Scientist: The target is a YcbK family protein from Negativicutes, possibly a single domain of it: MLSKYFYESELECKGYQRGNGCCNGLPADGMNVELMQKLDALREAVQRPVYVTSGYRCPIHNSKVSYATLSFHTKGMAADIYCDGMTVDELADKAVNIGFRGVERNYDMDYVHVDVRPEQYYFVHLNGADYECDGRGNII

The starting nanobody, numbered sequentially along its chain, is: QVQLQESGGGLVQAGGSLRLSCAASGSIFDLWILTWYRQAPGKQREWVATMRFSGRKKYASSVEGRFTLSRDNAKNTVYLQMNSLKPEDTAVYYCNLYLGGVNYWGQGTQVTVSS

Colleague: Every structure and outcome here is a computer prediction, with nothing measured in a lab.

Scientist: What does Tyr98→Glu + Val102→Ile do in the binder's CDR3?

Colleague: It ranks far worse than the parent, our starting design, and cannot be placed reliably on the target. Tyr98 lies against target Thr53 and Tyr111 and hydrogen-bonds to Arg57 and Asp80, while Val102 meets target Val65. Glutamate removes the ring and may repel Asp80, though isoleucine's effect cannot be separated.

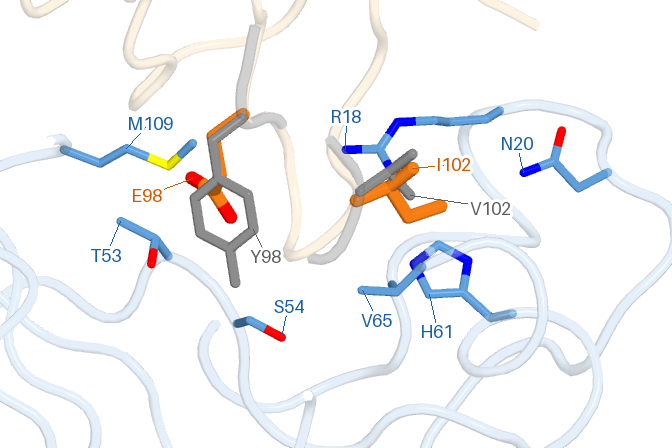
Tyr98→Glu + Val102→Ile near target Thr53 and Val65, with old side chains gray, new ones orange and target residues blue. Throughout, dashed lines are the polar contacts of just the one model drawn; only those that persist from model to model count as bonds in the text.

Scientist: And Phe29→His + Thr50→Phe + Gly101→Glu, one in each CDR?

Colleague: Predicted binding is far weaker, with no dependable pose. Phe29 has no steady contact, but Thr50 hydrogen-bonds to the backbone of target Asp108, which phenylalanine's side chain cannot do. Gly101 skims target Thr53, Ser54, Arg57 and Val65, where glutamate may not fit.

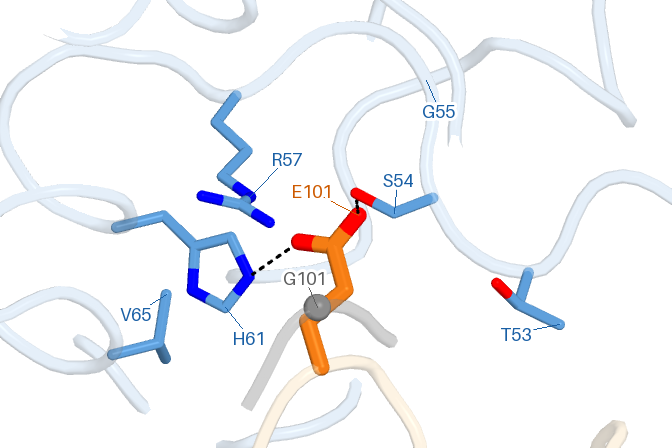
Gly101→Glu beside target Thr53, Ser54, Arg57 and Val65.

Scientist: How about Asp30→Lys + Gly100→Leu?

Colleague: That is expected to hurt badly, and the pose becomes uncertain. Lysine replaces a salt bridge to target Arg18 with a like charge. Gly100's backbone hydrogen-bonds to target His61, and a side chain could disturb that approach.

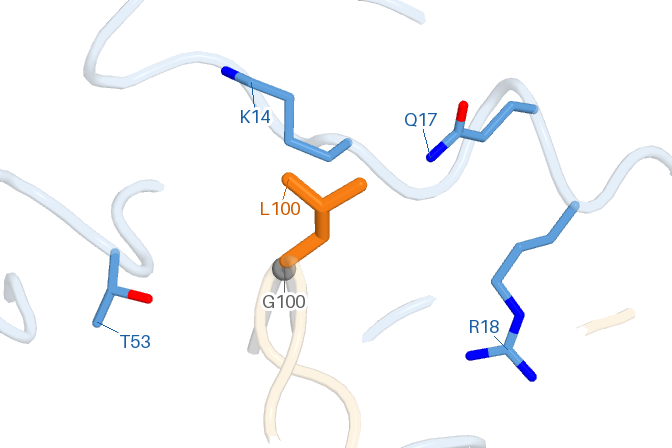
Gly100→Leu near target Lys14, Gln17, Arg18 and Thr53.

Scientist: What about Thr35→Asn + Gly100→Ser?

Colleague: It ranks far worse, without a trustworthy pose. Thr35 only grazes target Asp108 and Met109. Even serine might upset a backbone shape that glycine allows near target His61, but either substitution could be responsible.

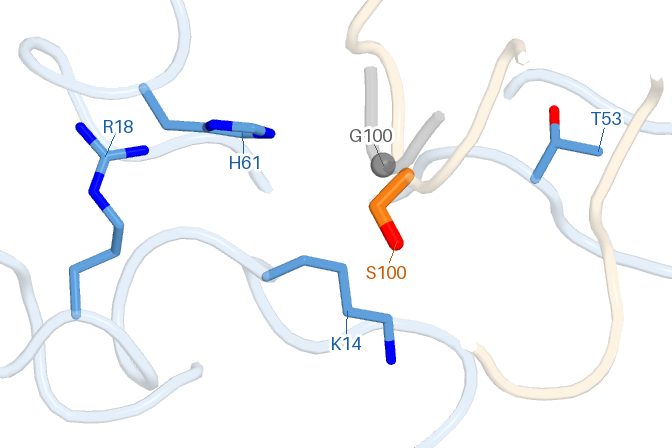
Gly100→Ser with target Lys14, Arg18, Thr53 and His61.

Scientist: Take Thr50→Arg + Arg52→Met + Leu99→Met + Asn103→Ile.

Colleague: Predicted binding is much weaker, and no arrangement is convincing. In CDR2, Arg52 rests on target Tyr82 and forms salt bridges with Asp84 and Asp110, which neutral methionine cannot. Arginine may also crowd Thr50's place beside target Met109. Leu99 touches target Arg18 and Asn103 brushes Met109, but their roles are unresolved.

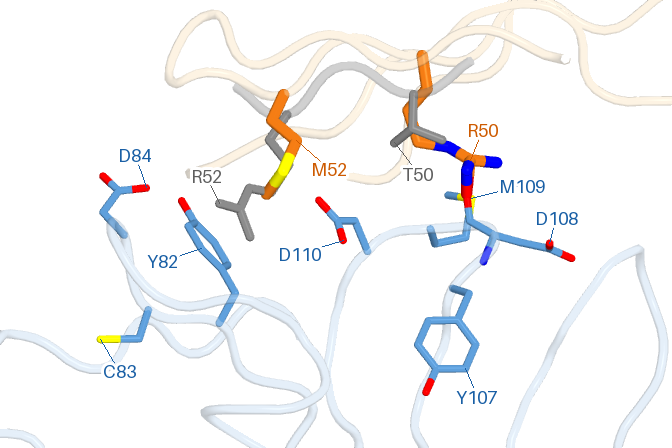
Arg52→Met + Thr50→Arg near target Tyr82, Asp84, Met109 and Asp110.

Scientist: What happens with Asp30→Phe + Leu31→Phe + Ile33→Arg + Gly101→Tyr?

Colleague: The variant ranks far worse and has no reliable placement. In CDR1, Leu31 lies against target Tyr51, and Ile33 against Met109 and Tyr111. Extra bulk and a charge plausibly spoil these greasy contacts. Asp30's salt bridge also goes, and a ring replaces Gly101.

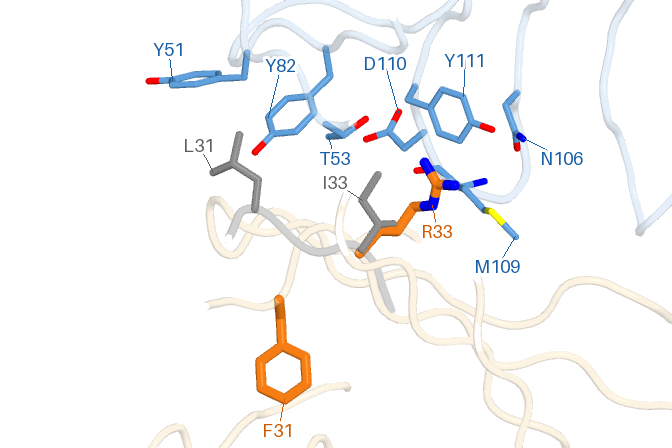
Ile33→Arg + Leu31→Phe laid onto the parent's pose, near target Tyr51, Met109 and Tyr111.

Scientist: And Gly100→His + Gly101→Gln?

Colleague: The pair is expected to hurt greatly, leaving the pose in doubt. Only the glycines change, which suggests that this stretch of CDR3 needs flexibility or smallness to approach target His61 and Arg57.

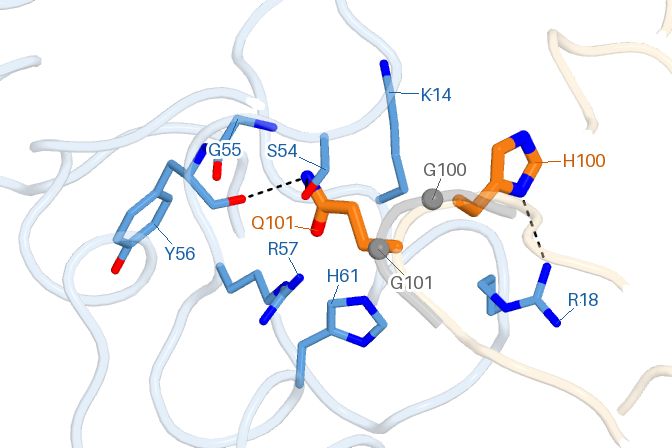
Gly100→His + Gly101→Gln beside target Ser54, Arg57 and His61.

Scientist: How does Phe29→Met + Leu31→Phe + Asn96→Tyr fare?

Colleague: It ranks far worse, with no credible pose. Phe29 lacks a steady partner and Asn96 only brushes target Met109. Leu31 has the clearest contact, with target Tyr51, so a poorly fitting ring there is one possible cause.

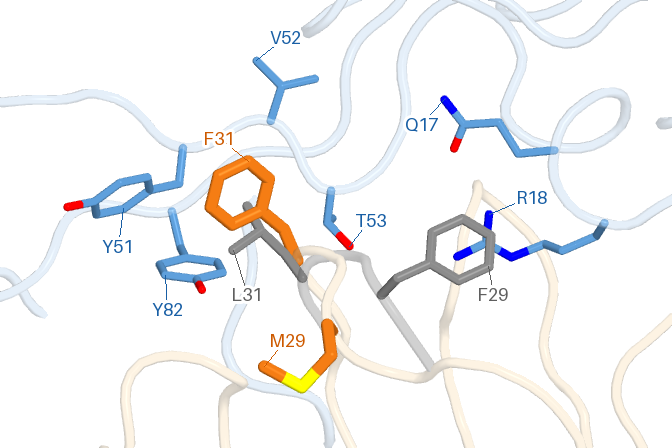
Leu31→Phe + Phe29→Met near target Gln17, Arg18 and Tyr51.

Scientist: What of Thr35→Ser + Arg52→Lys + Asn96→Asp + Tyr98→Lys?

Colleague: Predicted binding is far weaker, and the placement is unreliable. Positions 35 and 96 only graze the target, and lysine keeps the charge at 52. Losing Tyr98's ring against target Tyr111 may matter, but the old contacts cannot identify the cause.

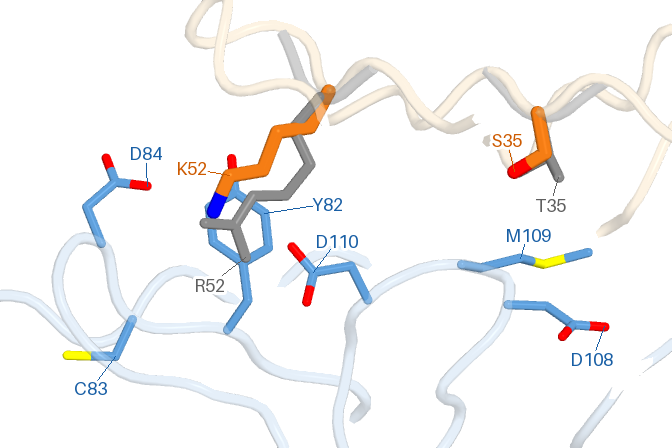
Arg52→Lys + Thr35→Ser laid onto the parent's pose, near target Asp84, Asp108 and Asp110.

Scientist: Consider Asp30→Tyr + Thr50→Tyr + Arg52→Phe.

Colleague: This ranks far worse, and no pose is dependable. The rings remove the charges that pair with target Arg18, Asp84 and Asp110. Tyrosine may also be too large for Thr50's close approach to the backbone of target Asp108.

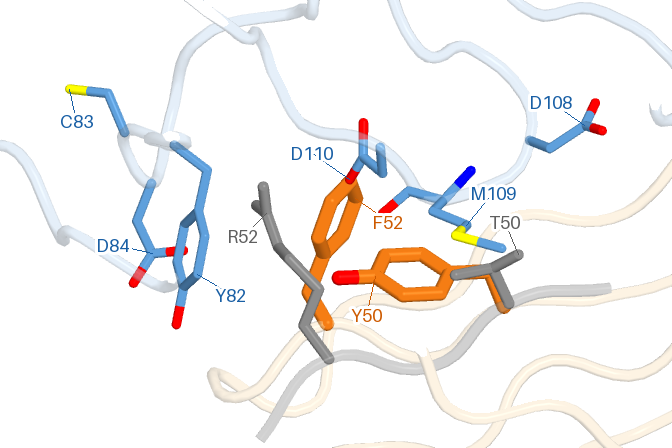
Arg52→Phe + Thr50→Tyr laid onto the parent's pose, near target Asp84, Asp108 and Asp110.

Scientist: And Phe29→Asp + Arg52→Tyr + Lys58→Leu?

Colleague: It is expected to hurt severely, with the pose again uncertain. Arg52 and Lys58 both form salt bridges with target Asp110, and Lys58 hydrogen-bonds to the backbone of target Tyr107. Removing both charges probably suits this acidic loop poorly.

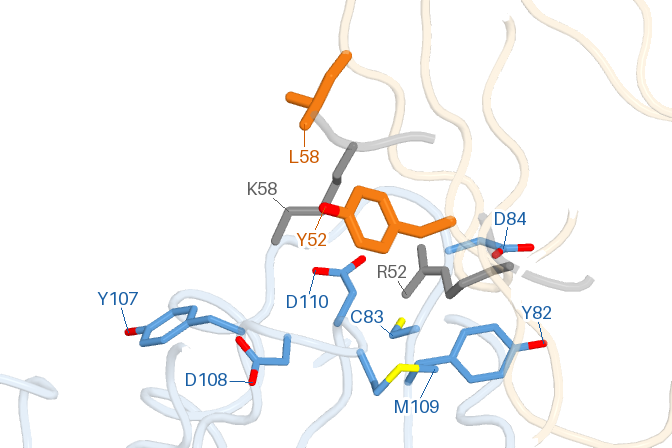
Arg52→Tyr + Lys58→Leu near target Tyr107 and Asp110.

Scientist: What about Arg52→Lys + Ser54→Asn + Arg56→Tyr, all in CDR2?

Colleague: It ranks better and becomes the parent. Lys52 keeps the contact with target Tyr82 and both the salt bridge and backbone hydrogen bond to Asp110, but loses the bridge to Asp84. Asn54 hydrogen-bonds to Asp84, as serine did. Tyr56 lies against Asp110 in place of a salt bridge, while binder Lys58 stops pressing on that residue and binder Phe53 gains contact with Tyr82. Perhaps this patch needs less positive charge than it had, though no single substitution can take the credit.

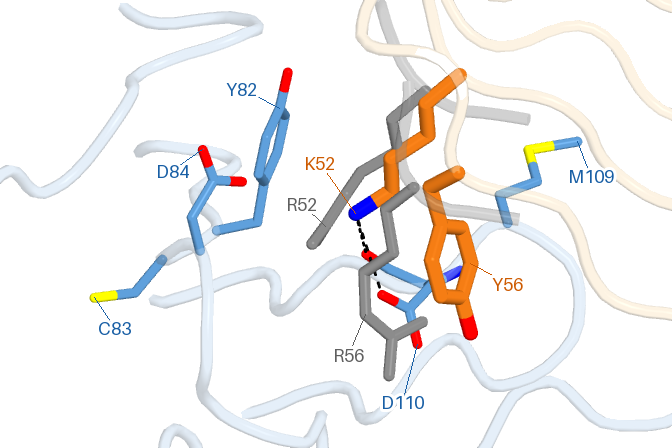
Arg52→Lys + Arg56→Tyr beside target Tyr82, Asp84 and Asp110.

Scientist: On that parent, what does Leu31→Gln + Phe53→Ile + Gly101→Met do?

Colleague: Predicted binding is far weaker, with no trustworthy placement. Glutamine makes the contact with target Tyr51 more polar, isoleucine removes the ring against target Tyr82, and methionine adds bulk near target Thr53 and Arg57. The changes at 31 and 101 echo earlier losses, but neither is isolated.

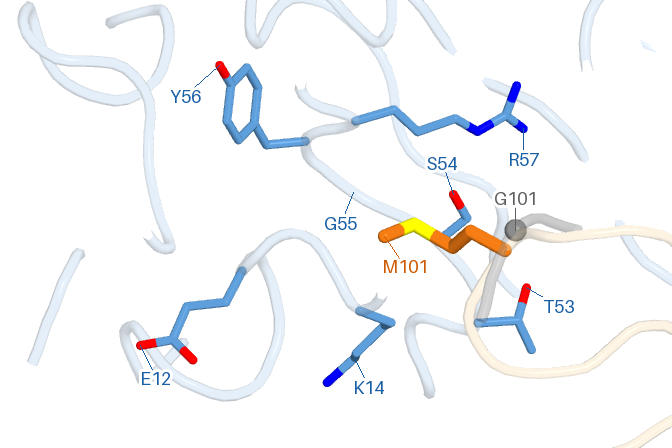
Gly101→Met laid onto the parent's pose, near target Thr53, Ser54 and Arg57.

Scientist: And Phe29→Gln + Asn96→Tyr?

Colleague: It ranks about the same, so the parent stays. Phe29, which now touches target Gln17, gives way to a glutamine that touches and hydrogen-bonds to target Tyr16. Tyr96 has no steady contact. Its tolerance here adds suspicion to Leu31→Phe in the earlier variant containing Tyr96, although the parent differs.

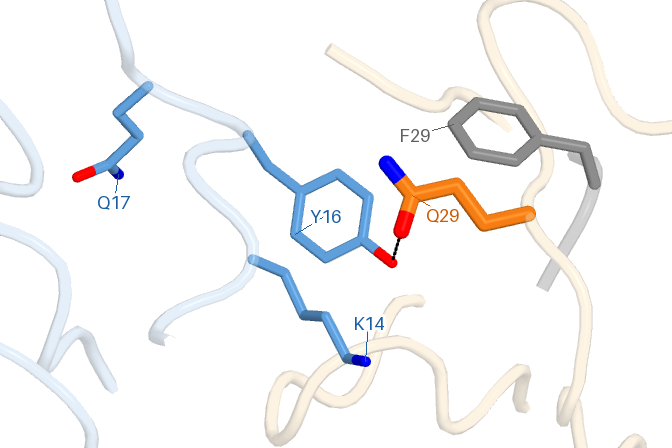
Phe29→Gln with target Lys14, Tyr16 and Gln17.

Scientist: How about Phe29→Tyr + Lys58→Tyr + Tyr104→Glu?

Colleague: That ranks worse. Glu104 gains a salt bridge with target Arg18, which binder Leu99 newly hydrogen-bonds to and Val102 touches. However, Tyr29 only skims target Lys14 and Gln17. Tyr58 loses the hydrogen bond to target Tyr107's backbone and lies against Asp110, while binder Tyr56 loses that contact. The CDR2 losses may outweigh the gains.

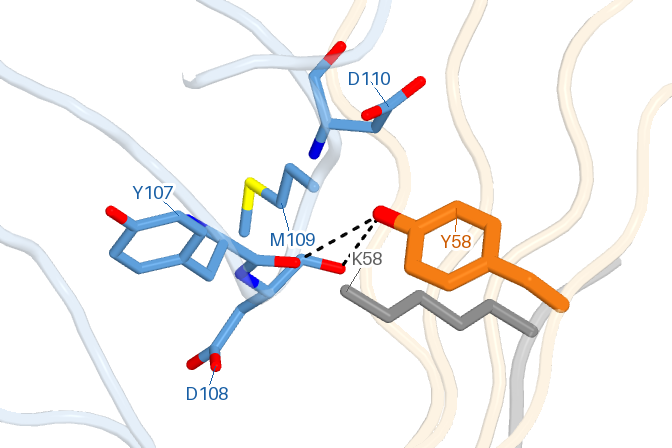
Lys58→Tyr beside target Tyr107, Asp108, Met109 and Asp110.

Scientist: What happens with Phe29→Asn + Tyr98→Arg?

Colleague: Predicted binding is stronger, and this becomes the parent. Asn29 trades contact with target Gln17 for a hydrogen bond to Arg18. Arg98 turns tyrosine's hydrogen bond with target Asp80 into a salt bridge, gives up Thr53, lies against Met109 and Tyr111, and hydrogen-bonds to Tyr111. Binder Asn96 also settles against Met109. These gains appear to offset the like charge of nearby target Arg57. Lysine here belonged to a much poorer variant, so arginine's flat, hydrogen-bonding tip may matter, but neither was tried alone.

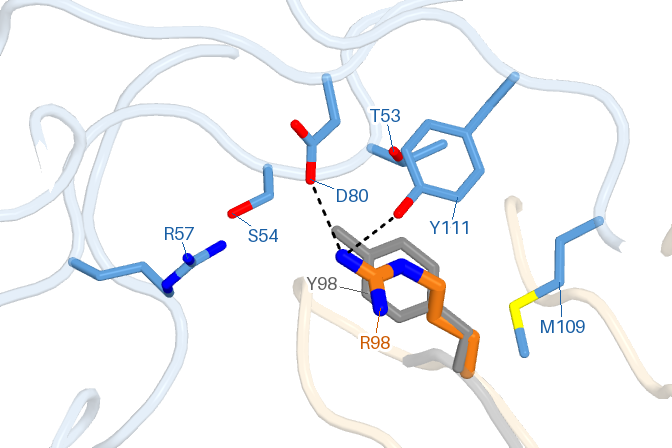
Tyr98→Arg among target Arg57, Asp80, Met109 and Tyr111.

Scientist: And Tyr56→Leu + Asn103→Arg?

Colleague: They are expected to hurt badly, and the pose becomes unreliable. Leucine removes the ring lying against target Asp110. Asn103 only brushes target Val65 and Met109, where a long, charged side chain might crowd the interface. The contacts do not settle which matters.

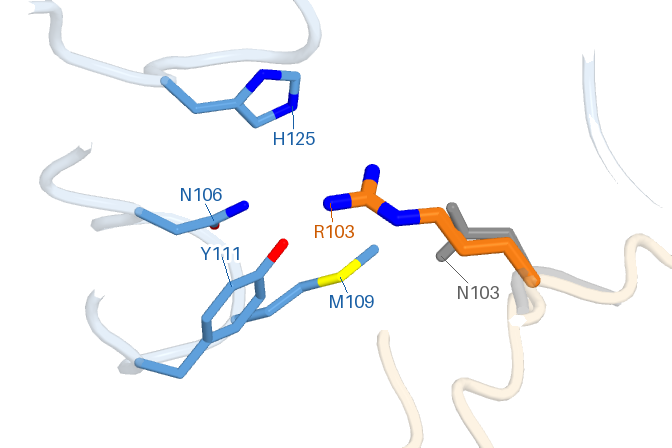
Asn103→Arg laid onto the parent's pose, near target Met109, Tyr111 and His125.

Scientist: What does Asn29→Asp + Asp30→Gly + Phe53→Gln + Val102→Ala do?

Colleague: It ranks better and is carried forward. Asp29 hydrogen-bonds to target Arg18 through backbone. Asp30 no longer has a steady contact in the parent, and glycine just grazes Arg18. Gln53 gives up target Tyr82, while Ala102 keeps target Val65 but loses valine's contact with His61. The contacts do not explain the gain, though they suggest that neither Phe53 nor Val102 is essential.

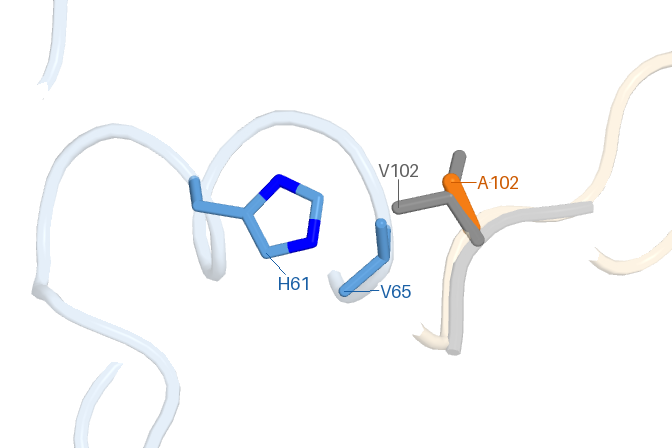
Val102→Ala beside target His61 and Val65.

Scientist: Which design is best overall?

Colleague: That last variant, which ranks far better than the start and has a confidently predicted interface. It carries Phe29→Asp + Asp30→Gly + Arg52→Lys + Phe53→Gln + Ser54→Asn + Arg56→Tyr + Tyr98→Arg + Val102→Ala.

Its sequence is: QVQLQESGGGLVQAGGSLRLSCAASGSIDGLWILTWYRQAPGKQREWVATMKQNGYKKYASSVEGRFTLSRDNAKNTVYLQMNSLKPEDTAVYYCNLRLGGANYWGQGTQVTVSS

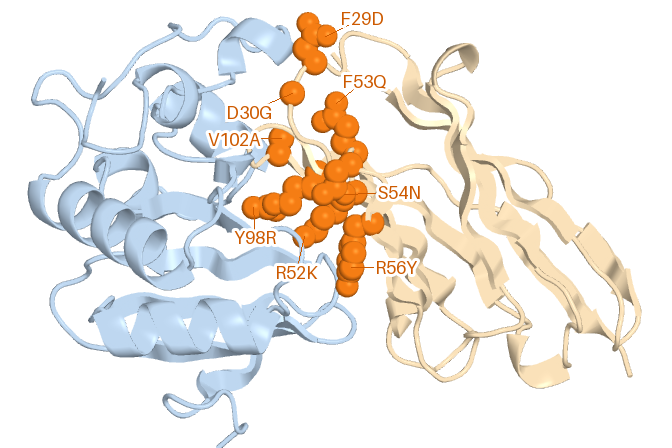
The whole final complex, with the target pale blue, the binder pale orange and side chains that differ from the start as orange spheres.

Scientist: So what does this target want from a binder?

Colleague: The predictions favor positive side chains at binder 52 and 58 for target Asp110, a tyrosine at 56 lying against it, and a hydrogen-bonding residue at 54 for target Asp84. Small, polar Thr50 meets target Asp108, as do framework Tyr37 and Trp47, which were never varied. They favor aliphatic Leu31 against target Tyr51, and Ile33 against Met109 and Tyr111. In CDR3, they favor Arg98 reaching target Asp80 and Tyr111, glycines at 100 and 101, and a small hydrophobic residue at 102 against target Val65. Binder Asp29 and Leu99 meet target Arg18.

They disfavor side chains at 100 or 101, bulk at 50, replacing Leu31, and losing the charge at 52 or 58. Since every variant combines substitutions, these are recurring patterns rather than isolated effects.